# Antibody variants against a Thalassospira UPF0102 protein

The starting design is an antibody Fv that sits across a short helix and a nearby strand of the UPF0102 protein SAMN05428964_102431 from Thalassospira. All structures and binding outcomes here are computed predictions, with no measurements behind them.

Target: MKSGRTARNAGIYERRKAERTGRRAEWVCTLWLRLCGYRILATRFRCPVGEIDIIAQKGNLIAAVEVKNRRNIYDALNALRPKQQQRIARALSTFATRIGHHGDLRFDIIAISNGWRLKHLKNAWML

Starting design: VH: QVQLVQSGAEVKKPGASVKVSCKASGYTFQDHDMHWVRQAPGQGLEWMGYIDPKNGKAKYNEKFKGKATMTSDTSASTAYMELSSLRSDDTAVYYCARDKGLGRGFDYWGQGTTVTVSS VL: DIVMTQSPSTLSASVGDRVTITCKASQSIYGALAWYQQKPGKAPKLLISDASTLQSGVPSRFSGSGSGTEFTLTISSLQPDDFATYFCQQNFLAPLTFGQGTKLEIK

Predicted complex (target, then binder):
């Protein structure tokens, strides 16, 4: 009884810890984006063709922002595969259509480590 | 105070191997990647790769795959680099360097380990 | 691989001079650029991160600028302690690469 419950509790704890770490990382990124003059339009946007961690607007620009929990830009870029880039692009197009946005679109990465150290790489990829 | 102390100079014959150590102090060892950089006599700096001490995974410059093996011992706060099948053109000073993080460069360096390969 | 090209390869100057060293990347690295100083027989020392952020303990006569593909390191008033070789480094994509170096000689 206790050994089975202890093993199950350890698995639940690790999953919940990973979820808290991801939510904190995204929350810090939204706070930083607001400080930089962005308005947050959505977080964890999902549609059938893809998903986006953060959608933010500054003037006529809407940016899809991918949050990577990595120490370095070169790790964050390597972790973003071409198929994921395509899915993010399709999701942003879907979002832009839904809200009637006809302005600029941009794809960004934020690498974040230790819950608060971050680097925002604008225009990380195209189409 | 952050400090990286490397093992002493080595003289090796072609075909031998060498293992260079880099002992870290003054910070949480697993919070920073450890890079290795070589400098041949009279030459510039050449990046060899890094190890992430938190998970023990290394990434290598393609030029040094099969030549270099990077490991770490978190309990000893020490990074290691082993060079195999040494040749005379492996003669260089080898540095360990701590990654500041987020593309911000290497903020602390070891004193360097001179490896001399001669027949 | 991202090639980092420094110019000039050697620079001679007098104490008090303003010195500028240029580093060019073969593709955009945005601001992921570091500058190092290396004296003979010593390890490199980080001067500047993120193209323009001065490392703690580095004299304010050192400054960096640039983004994208072109970057400069400036020493506003050269001191005797500044005799060294200077390297730029991109930290944007692996393999991480250094410029070939600029040897600063004091007349």
């Amino acid at each position: 009884m206790k050994s089975g419950r202890t093993a199950r509790n350890a698995g639940i704890y690790e999953r919940r810890k990973a979820e808290r770490t991801g939510r904190r990382a995204e929350w810090v990124c939204t706070l930083w984006l607001r400080l930089c003059g962005y308005r947050i339009l959505a977080t964890r946007f999902r549609c059938p063709v893809g998903e986006i961690d953060i959608i933010a607007q500054k003037g006529n620009l809407i940016a899809a922002v991918e949050v990577k929990n990595r120490r370095n830009i070169y790790d964050a870029l390597n972790a973003l595969r071409p198929k994921q880039q395509q899915r993010i692009a399709r999701a942003l197009s879907t979002f832009a259509t839904r809200i009637g946005h006809h302005g600029d679109l941009r794809f960004d990465i934020i690498a974040i480590s230790n819950g608060w150290r971050l680097k925002h790489l604008k225009n990380a990829w195209m189409l | 105070q952050v400090q990286l102390v490397q093992s002493g100079a080595e003289v090796k014959k072609p075909g031998a191997s060498v293992k260079v150590s880099c002992k870290a102090s003054g910070y949480t060892f697993q919070d920073h990647d450890m890079h290795w950089v070589r400098q041949a006599p009279g030459q510039g700096l050449e990046w060899m790769g890094y190890i992430d001490p938190k998970n023990g995974k290394a990434k290598y410059n393609e030029k040094f795959k099969g030549k270099a093996t990077m490991t770490s011992d978190t309990s000893a706060s020490t990074a290691y680099m082993e060079l195999s099948s040494l040749r005379s053109d492996d003669t260089a000073v080898y540095y360990c360097a701590r990654d500041k993080g987020l593309g911000r460069g290497f903020d602390y360096w070891g004193q360097g380990t001179t490896v001399t390969v001669s027949s | 691989d991202i090639v980092m090209t420094q110019s000039p390869s050697t620079l001679s100057a007098s104490v008090g001079d303003r010195v500028t060293i240029t580093c060019k990347a073969s593709q955009s690295i945005y601001g992921a650029l570091a500058w190092y100083q290396q004296k003979p027989g010593k390890a490199p020392k980080l001067l500047i991160s993120d193209a323009s952020t001065l490392q703690s303990g580095v004299p304010s006569r050192f400054s960096g600028s640039g983004s994208g593909t072109e970057f400069t390191l400036t020493i506003s008033s050269l001191q005797p302690d500044d005799f060294a070789t200077y390297f730029c480094q991109q930290n944007f994509l692996a393999p991480l690469t250094f410029g070939q170096g600029t040897k600063l000689e004091i007349k």

HC and LC mark the antibody's heavy and light chains, each numbered sequentially; residues without a chain label belong to the target.

In the loop before the helix, Arg71 forms salt bridges with HC Asp33 and HC Asp52. On the helix, Tyr74 rests against HC Tyr50 and LC Leu96, while Asp75 pairs with HC Lys59. HC Leu102 lies against Ala111 and the strand from Arg117 to Lys119. Farther along, LC Asp50 pairs with Lys119 and LC Tyr30 covers Leu121.

## 1. Position HC 52

With asparagine in place of HC Asp52, predicted binding is improved, and this variant becomes the working design. The salt bridge to Arg71 gives way to a light touch, and HC His35 loses its hydrogen bond to Tyr74. However, two like-charge pairings also disappear, HC Lys54 with Arg71 and HC Asp33 with Asp75, which may outweigh those losses.

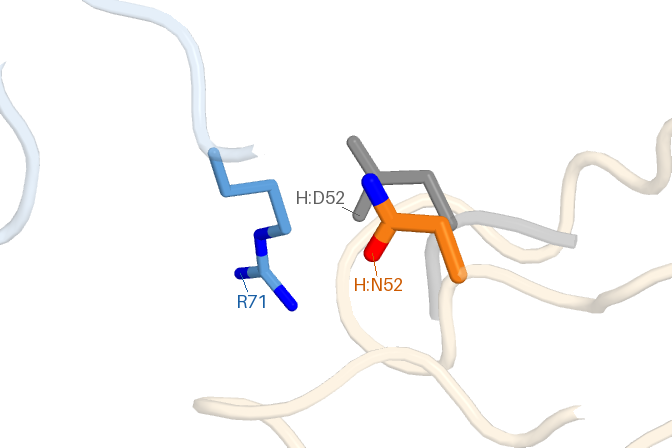
Asparagine in place of HC Asp52 beside Arg71, with the old side chain gray, the new one orange and the target blue. The close-ups each come from a single predicted structure, whose polar contacts are dashed; only those that persist from model to model count as bonds in the text.

## 2. Position LC 32

Valine in place of LC Ala32 scores above the working design and is kept. Alanine grazes Ile73 and Lys119, whereas valine grazes Ile73 and Leu121. A larger nonpolar group may suit these hydrophobic neighbours, though such faint contacts explain little.

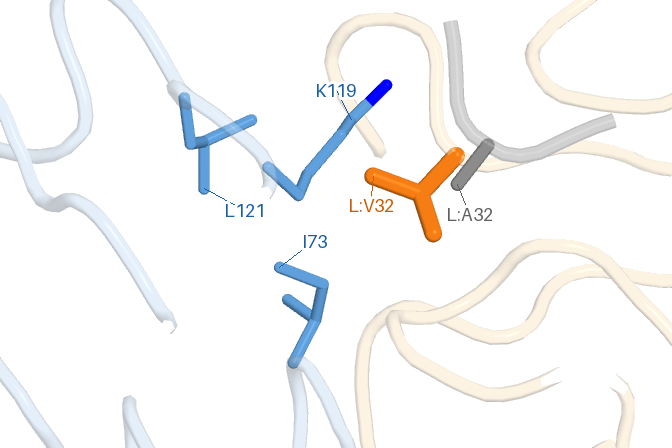
Valine in place of LC Ala32, with Ile73, Lys119 and Leu121.

## 3. Position LC 50

Glutamine in place of LC Asp50 weakens predicted binding, so aspartate stays. The salt bridge to Lys119 becomes a hydrogen bond, and HC Lys100 and HC Arg104 lose hydrogen bonds to the strand. A neutral amide is probably a poorer partner for this lysine than a carboxylate.

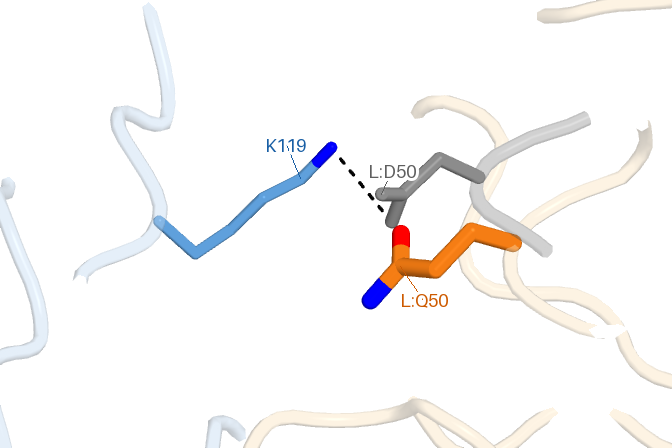
Glutamine in place of LC Asp50, beside Lys119.

## 4. Position HC 33

With tyrosine in place of HC Asp33, predicted binding is greatly reduced, and the change is dropped. Aspartate holds Arg71 through a salt bridge and Asn72 through a hydrogen bond. The variant cannot be placed reliably on the target, so lost charge and added bulk are only likely causes.

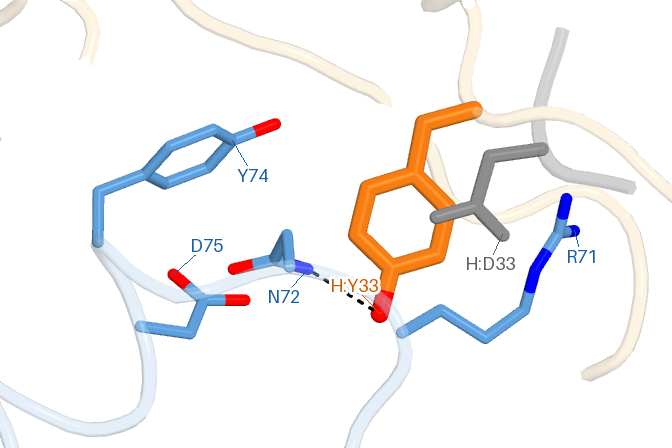
Tyrosine in place of HC Asp33, with Arg71, Asn72, Tyr74 and Asp75.

## 5. Position HC 52

Tryptophan in place of HC Asn52 scores below the working design and is set aside. In the current model, asparagine hydrogen-bonds to Arg71. The indole instead leans against that arginine, and the backbone of HC Gln30 loses its own bond to it. A compact, neutral polar group seems to fit best.

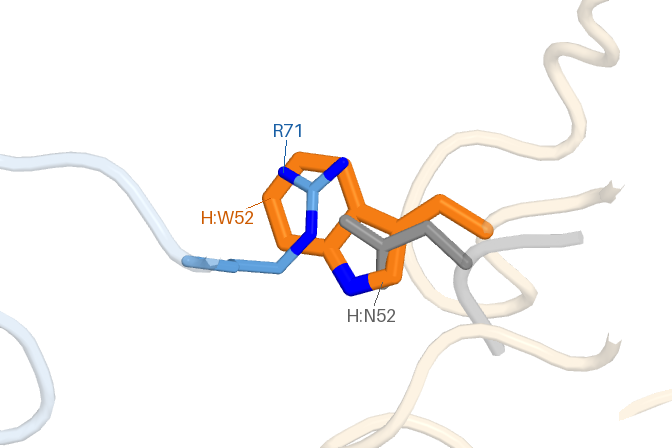
Tryptophan in place of HC Asn52, next to Arg71.

## 6. Positions LC 30 and LC 50

This variant puts phenylalanine in place of LC Tyr30 and asparagine in place of LC Asp50. The modelled interface deteriorates, and neither is kept. Without its hydroxyl, the ring loses hydrogen bonds to the backbone of Asn123 and Ala124 and only skims the surface. The salt bridge to Lys119 also goes, so either change could be responsible.

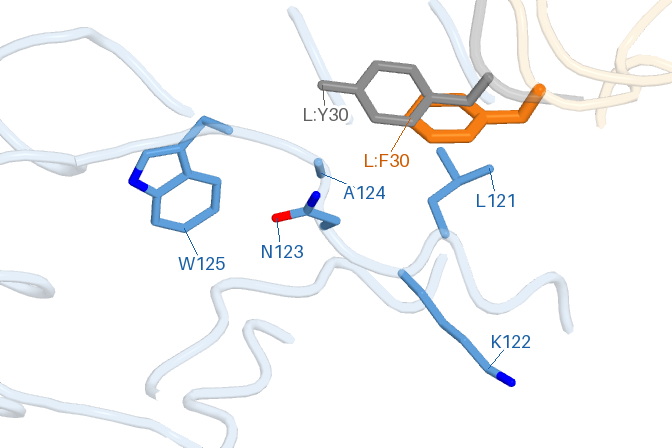
Phenylalanine in place of LC Tyr30, with Leu121 through Trp125.

## 7. Position HC 103

Predicted binding is weaker with threonine in place of HC Gly103, so glycine remains. Glycine hardly meets Asn72 and Ile73, while threonine bonds to the Ile73 backbone and presses against Ile73 and Tyr74. Nearby, though, HC Lys100 loses its backbone bond to Arg117 and HC Leu102 leaves Ala111, suggesting that the added side chain shifts the binder's loop.

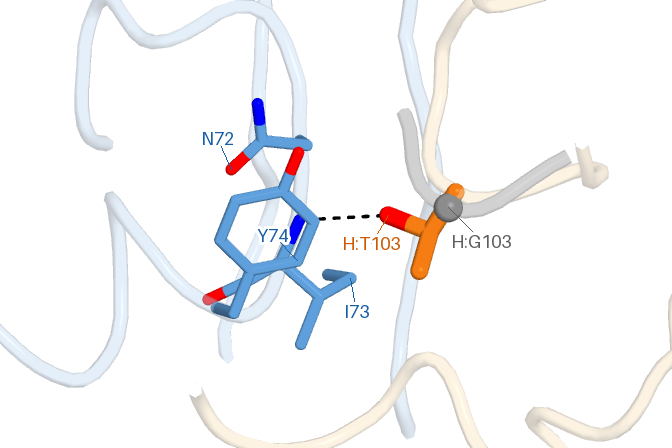
Threonine in place of HC Gly103, with Asn72, Ile73 and Tyr74.

## 8. Position HC 102

Asparagine in place of HC Leu102 reduces predicted binding and is discarded. The backbone bond with Arg71 survives and another forms to Asn72, but packing against Ala111 and Arg117 is lost. New polar contacts apparently cannot replace leucine's nonpolar coverage of the strands.

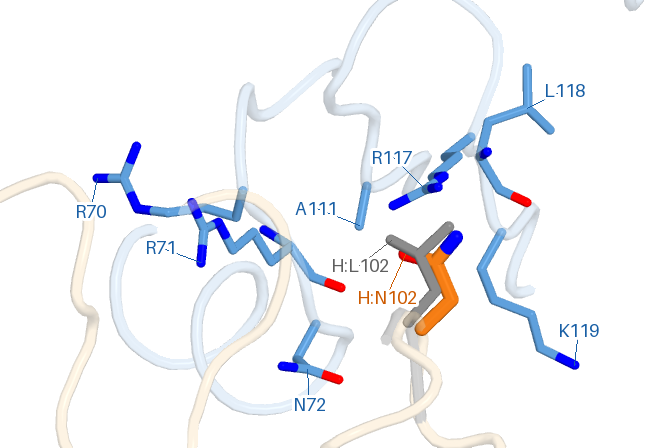
Asparagine in place of HC Leu102, with Arg71, Asn72, Ala111 and Arg117 through Lys119.

## 9. Positions HC 32 and HC 101

With tyrosines in place of HC His32 and HC Gly101, predicted binding is essentially unchanged, and the working design stands. Both original residues make only glancing contact. HC Tyr32 hydrogen-bonds to Arg117 and HC Tyr101 rests against it, but the HC Lys100 backbone lets go of the same arginine. The gains and losses may cancel.

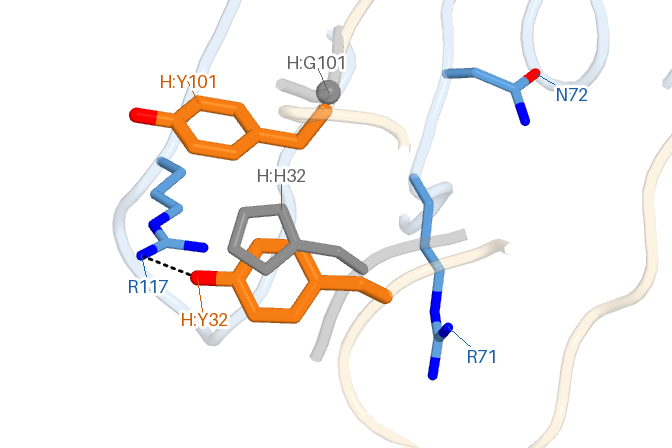
Tyrosines in place of HC His32 and HC Gly101, with Arg71, Asn72 and Arg117.

## 10. Positions HC 99 and LC 93

Tyrosines in place of HC Asp99 and LC Leu93 score far below the working design, and both are dropped. Beforehand, the aspartate lightly touches Asn72 and Tyr74, and the leucine lies against Leu77. Two large rings might crowd the helix, but no dependable bound structure emerges, and their effects cannot be separated here.

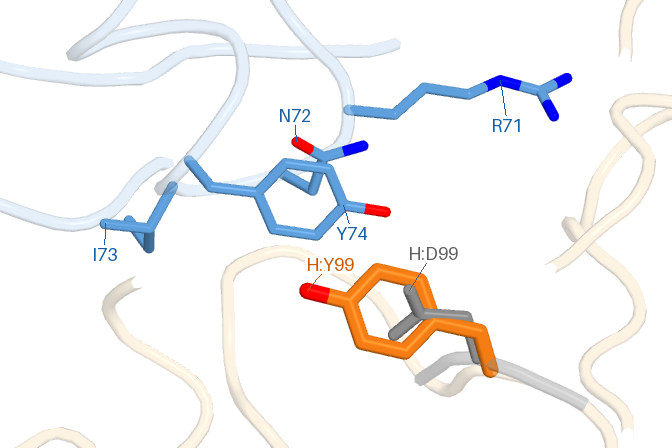
Tyrosine in place of HC Asp99, with Arg71 through Tyr74.

## 11. Position HC 99

Threonine in place of HC Asp99 makes predicted binding much weaker, so aspartate is retained. Again the complex cannot be modelled with confidence, now after a single change that adds little bulk. Aspartate's slight contacts with Asn72 and Tyr74 do not explain so large an effect; it may help shape the binder's loop.

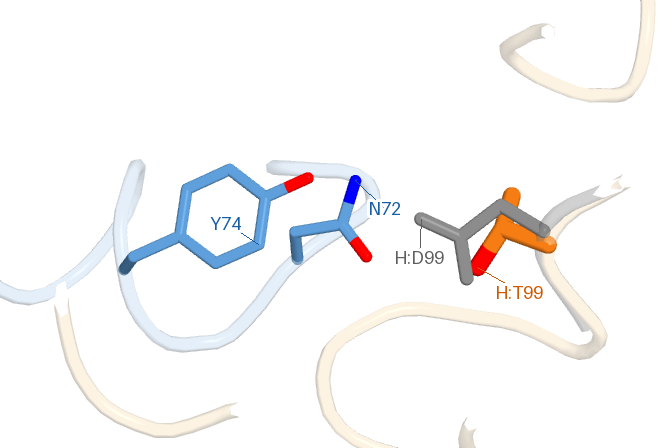
Threonine in place of HC Asp99, laid onto the earlier design's pose beside Asn72 and Tyr74.

## 12. Position LC 30

With asparagine in place of LC Tyr30, the modelled interface improves, and the change is carried forward. Asparagine keeps the contact with Leu121 and bonds to the backbone of Lys122 instead of Asn123 and Ala124. The HC Asp31 backbone also gains a bond to Arg71. A short amide may fit this target loop more comfortably than a long ring.

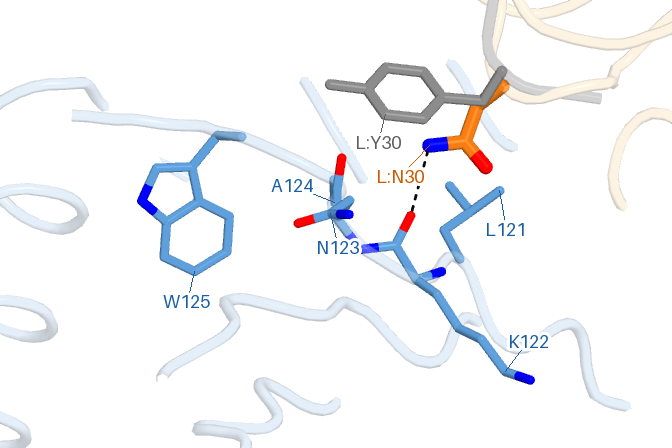
Asparagine in place of LC Tyr30, with Leu121 through Trp125.

## 13. Positions HC 30 and HC 102

Here glutamate in place of HC Gln30 accompanies tyrosine in place of HC Leu102. Predicted binding is reduced, and neither stays. HC Glu30 preserves the backbone bond to Arg71. The tyrosine retains leucine's packing, reaches Lys119, and bonds to Ser113 and the Arg117 backbone. HC Arg104, however, now sits near the like-charged Lys119. That repulsion may contribute, but neither change can be singled out.

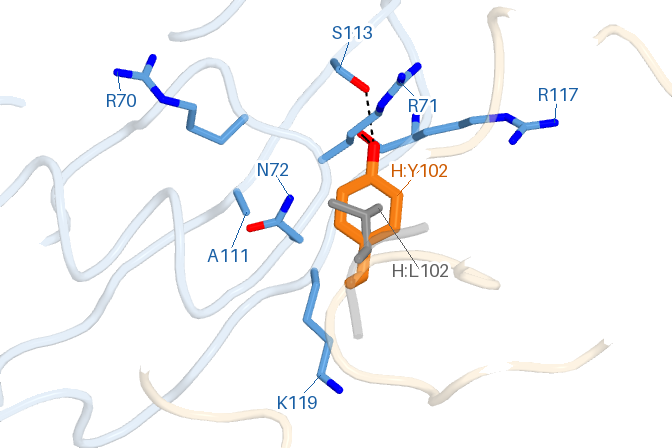
Tyrosine in place of HC Leu102, with Arg71, Ala111, Ser113, Arg117 and Lys119.

## 14. Position LC 30

Aspartate in place of LC Asn30 sharply reduces predicted binding and is not adopted. No trustworthy placement is available to show its contacts. Aspartate matches asparagine in size but cannot donate a hydrogen bond, so it may lose the link to the Lys122 backbone while bringing a charge against Leu121.

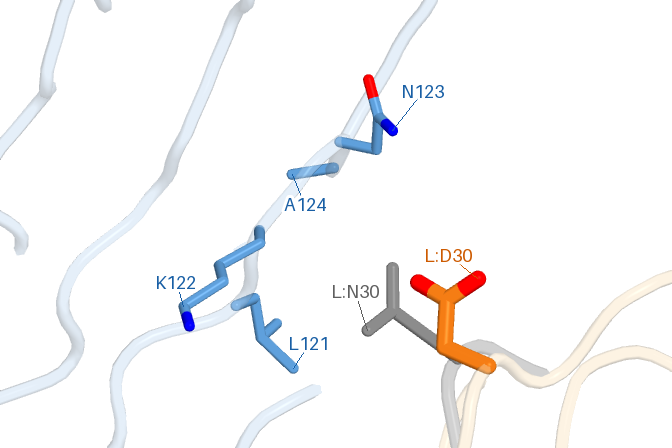
Aspartate in place of LC Asn30, laid onto the earlier design's pose beside Leu121 through Ala124.

## 15. Positions HC 50 and LC 94

With glutamate in place of HC Tyr50 and leucine in place of LC Ala94, predicted binding is stronger, and both join the working design. Glutamate still lies against Tyr74 and hydrogen-bonds to it, whereas the old tyrosine bonds to Asp75. Leucine, like alanine, contacts Tyr74 but offers more nonpolar surface. Together they may enclose that ring better, though their separate contributions are unknown.

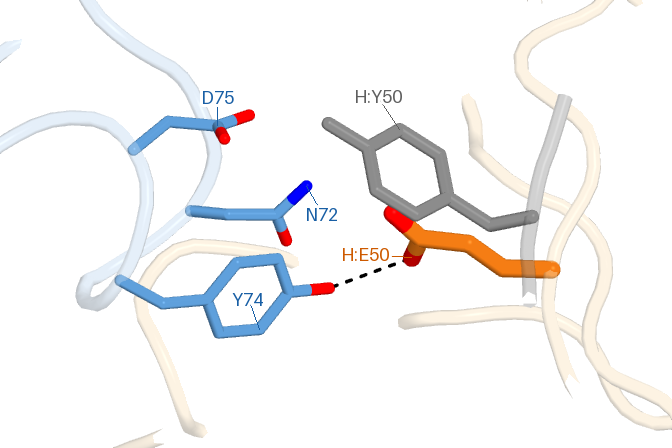
Glutamate in place of HC Tyr50, with Asn72, Tyr74 and Asp75.

## 16. Position HC 101

Alanine in place of HC Gly101 scores about level with the working design, which keeps glycine. A faint touch on Arg71 becomes closer packing, and HC Leu102 reaches Ser113. These additions appear to be worth little.

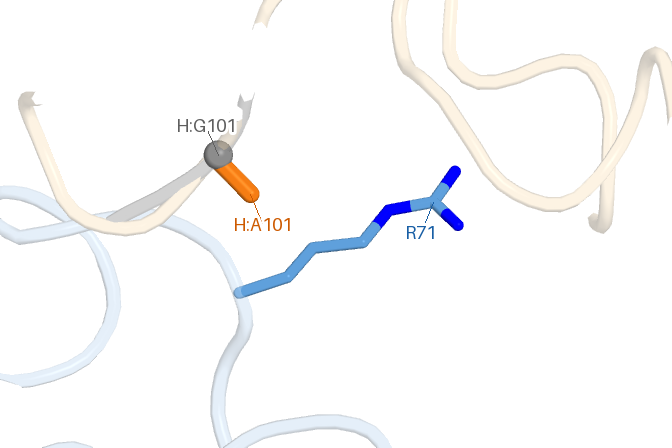
Alanine in place of HC Gly101, beside Arg71.

## 17. Position HC 30

Threonine in place of HC Gln30 leaves predicted binding about the same, and glutamine stays. Both residues bond to Arg71 through their backbone, which probably explains the tolerance. HC Asp33 loses its hydrogen bond to Asn72 at no evident cost.

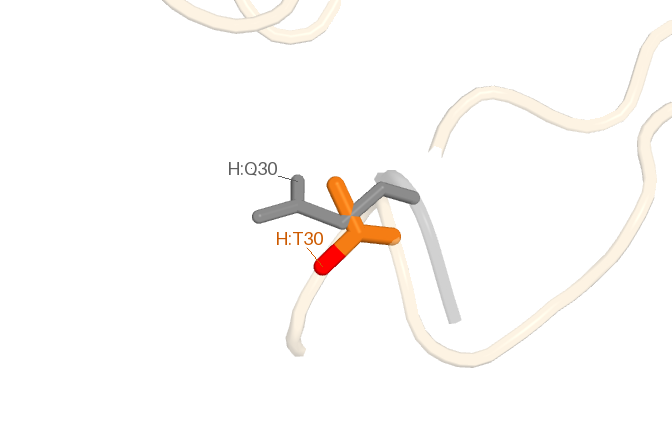
Threonine in place of HC Gln30, with no target residue near enough to be drawn.

## The best design and what the target favors

Variant 15 is the best overall, with a confidently modelled interface and much stronger predicted binding than the start. It carries HC Glu50, HC Asn52, LC Asn30, LC Val32 and LC Leu94.

Final design: VH: QVQLVQSGAEVKKPGASVKVSCKASGYTFQDHDMHWVRQAPGQGLEWMGEINPKNGKAKYNEKFKGKATMTSDTSASTAYMELSSLRSDDTAVYYCARDKGLGRGFDYWGQGTTVTVSS VL: DIVMTQSPSTLSASVGDRVTITCKASQSINGVLAWYQQKPGKAPKLLISDASTLQSGVPSRFSGSGSGTEFTLTISSLQPDDFATYFCQQNFLLPLTFGQGTKLEIK

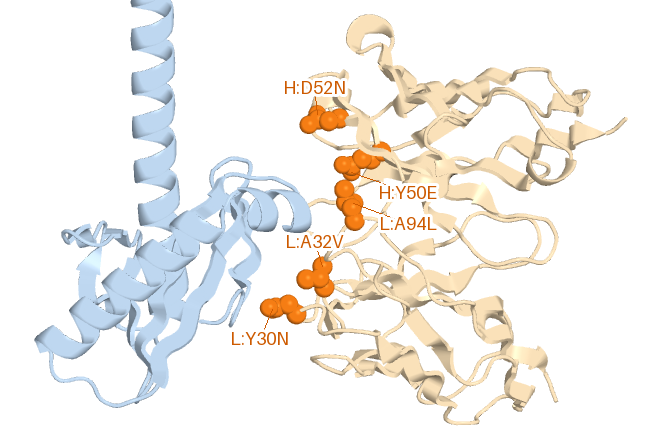
The final complex, with the target pale blue, the binder pale orange and side chains that differ from the start as orange spheres.

Around Arg71, the predictions favor an acidic partner at HC 33 and a neutral amide at HC 52, backed by backbone hydrogen bonds. On the helix, they favor HC Glu50 and LC Leu94 as a pair beside Tyr74. LC Leu96 also meets that ring, LC Phe92 covers Ile73 and Leu77, and HC Lys59 pairs with Asp75, although these three positions are never varied.

Along the strand and the loop beyond it, the models prefer leucine at HC 102, a carboxylate at LC 50 facing Lys119, valine at LC 32, and a short, neutral hydrogen-bond donor at LC 30. HC 30 and HC 101 appear more forgiving.

The predictions argue most strongly against replacing HC Asp33 or HC Asp99 and against aspartate at LC 30. They also disfavor a bulky ring at HC 52 and a branched side chain in place of HC Gly103, where new local contacts come with the loss of neighbouring ones.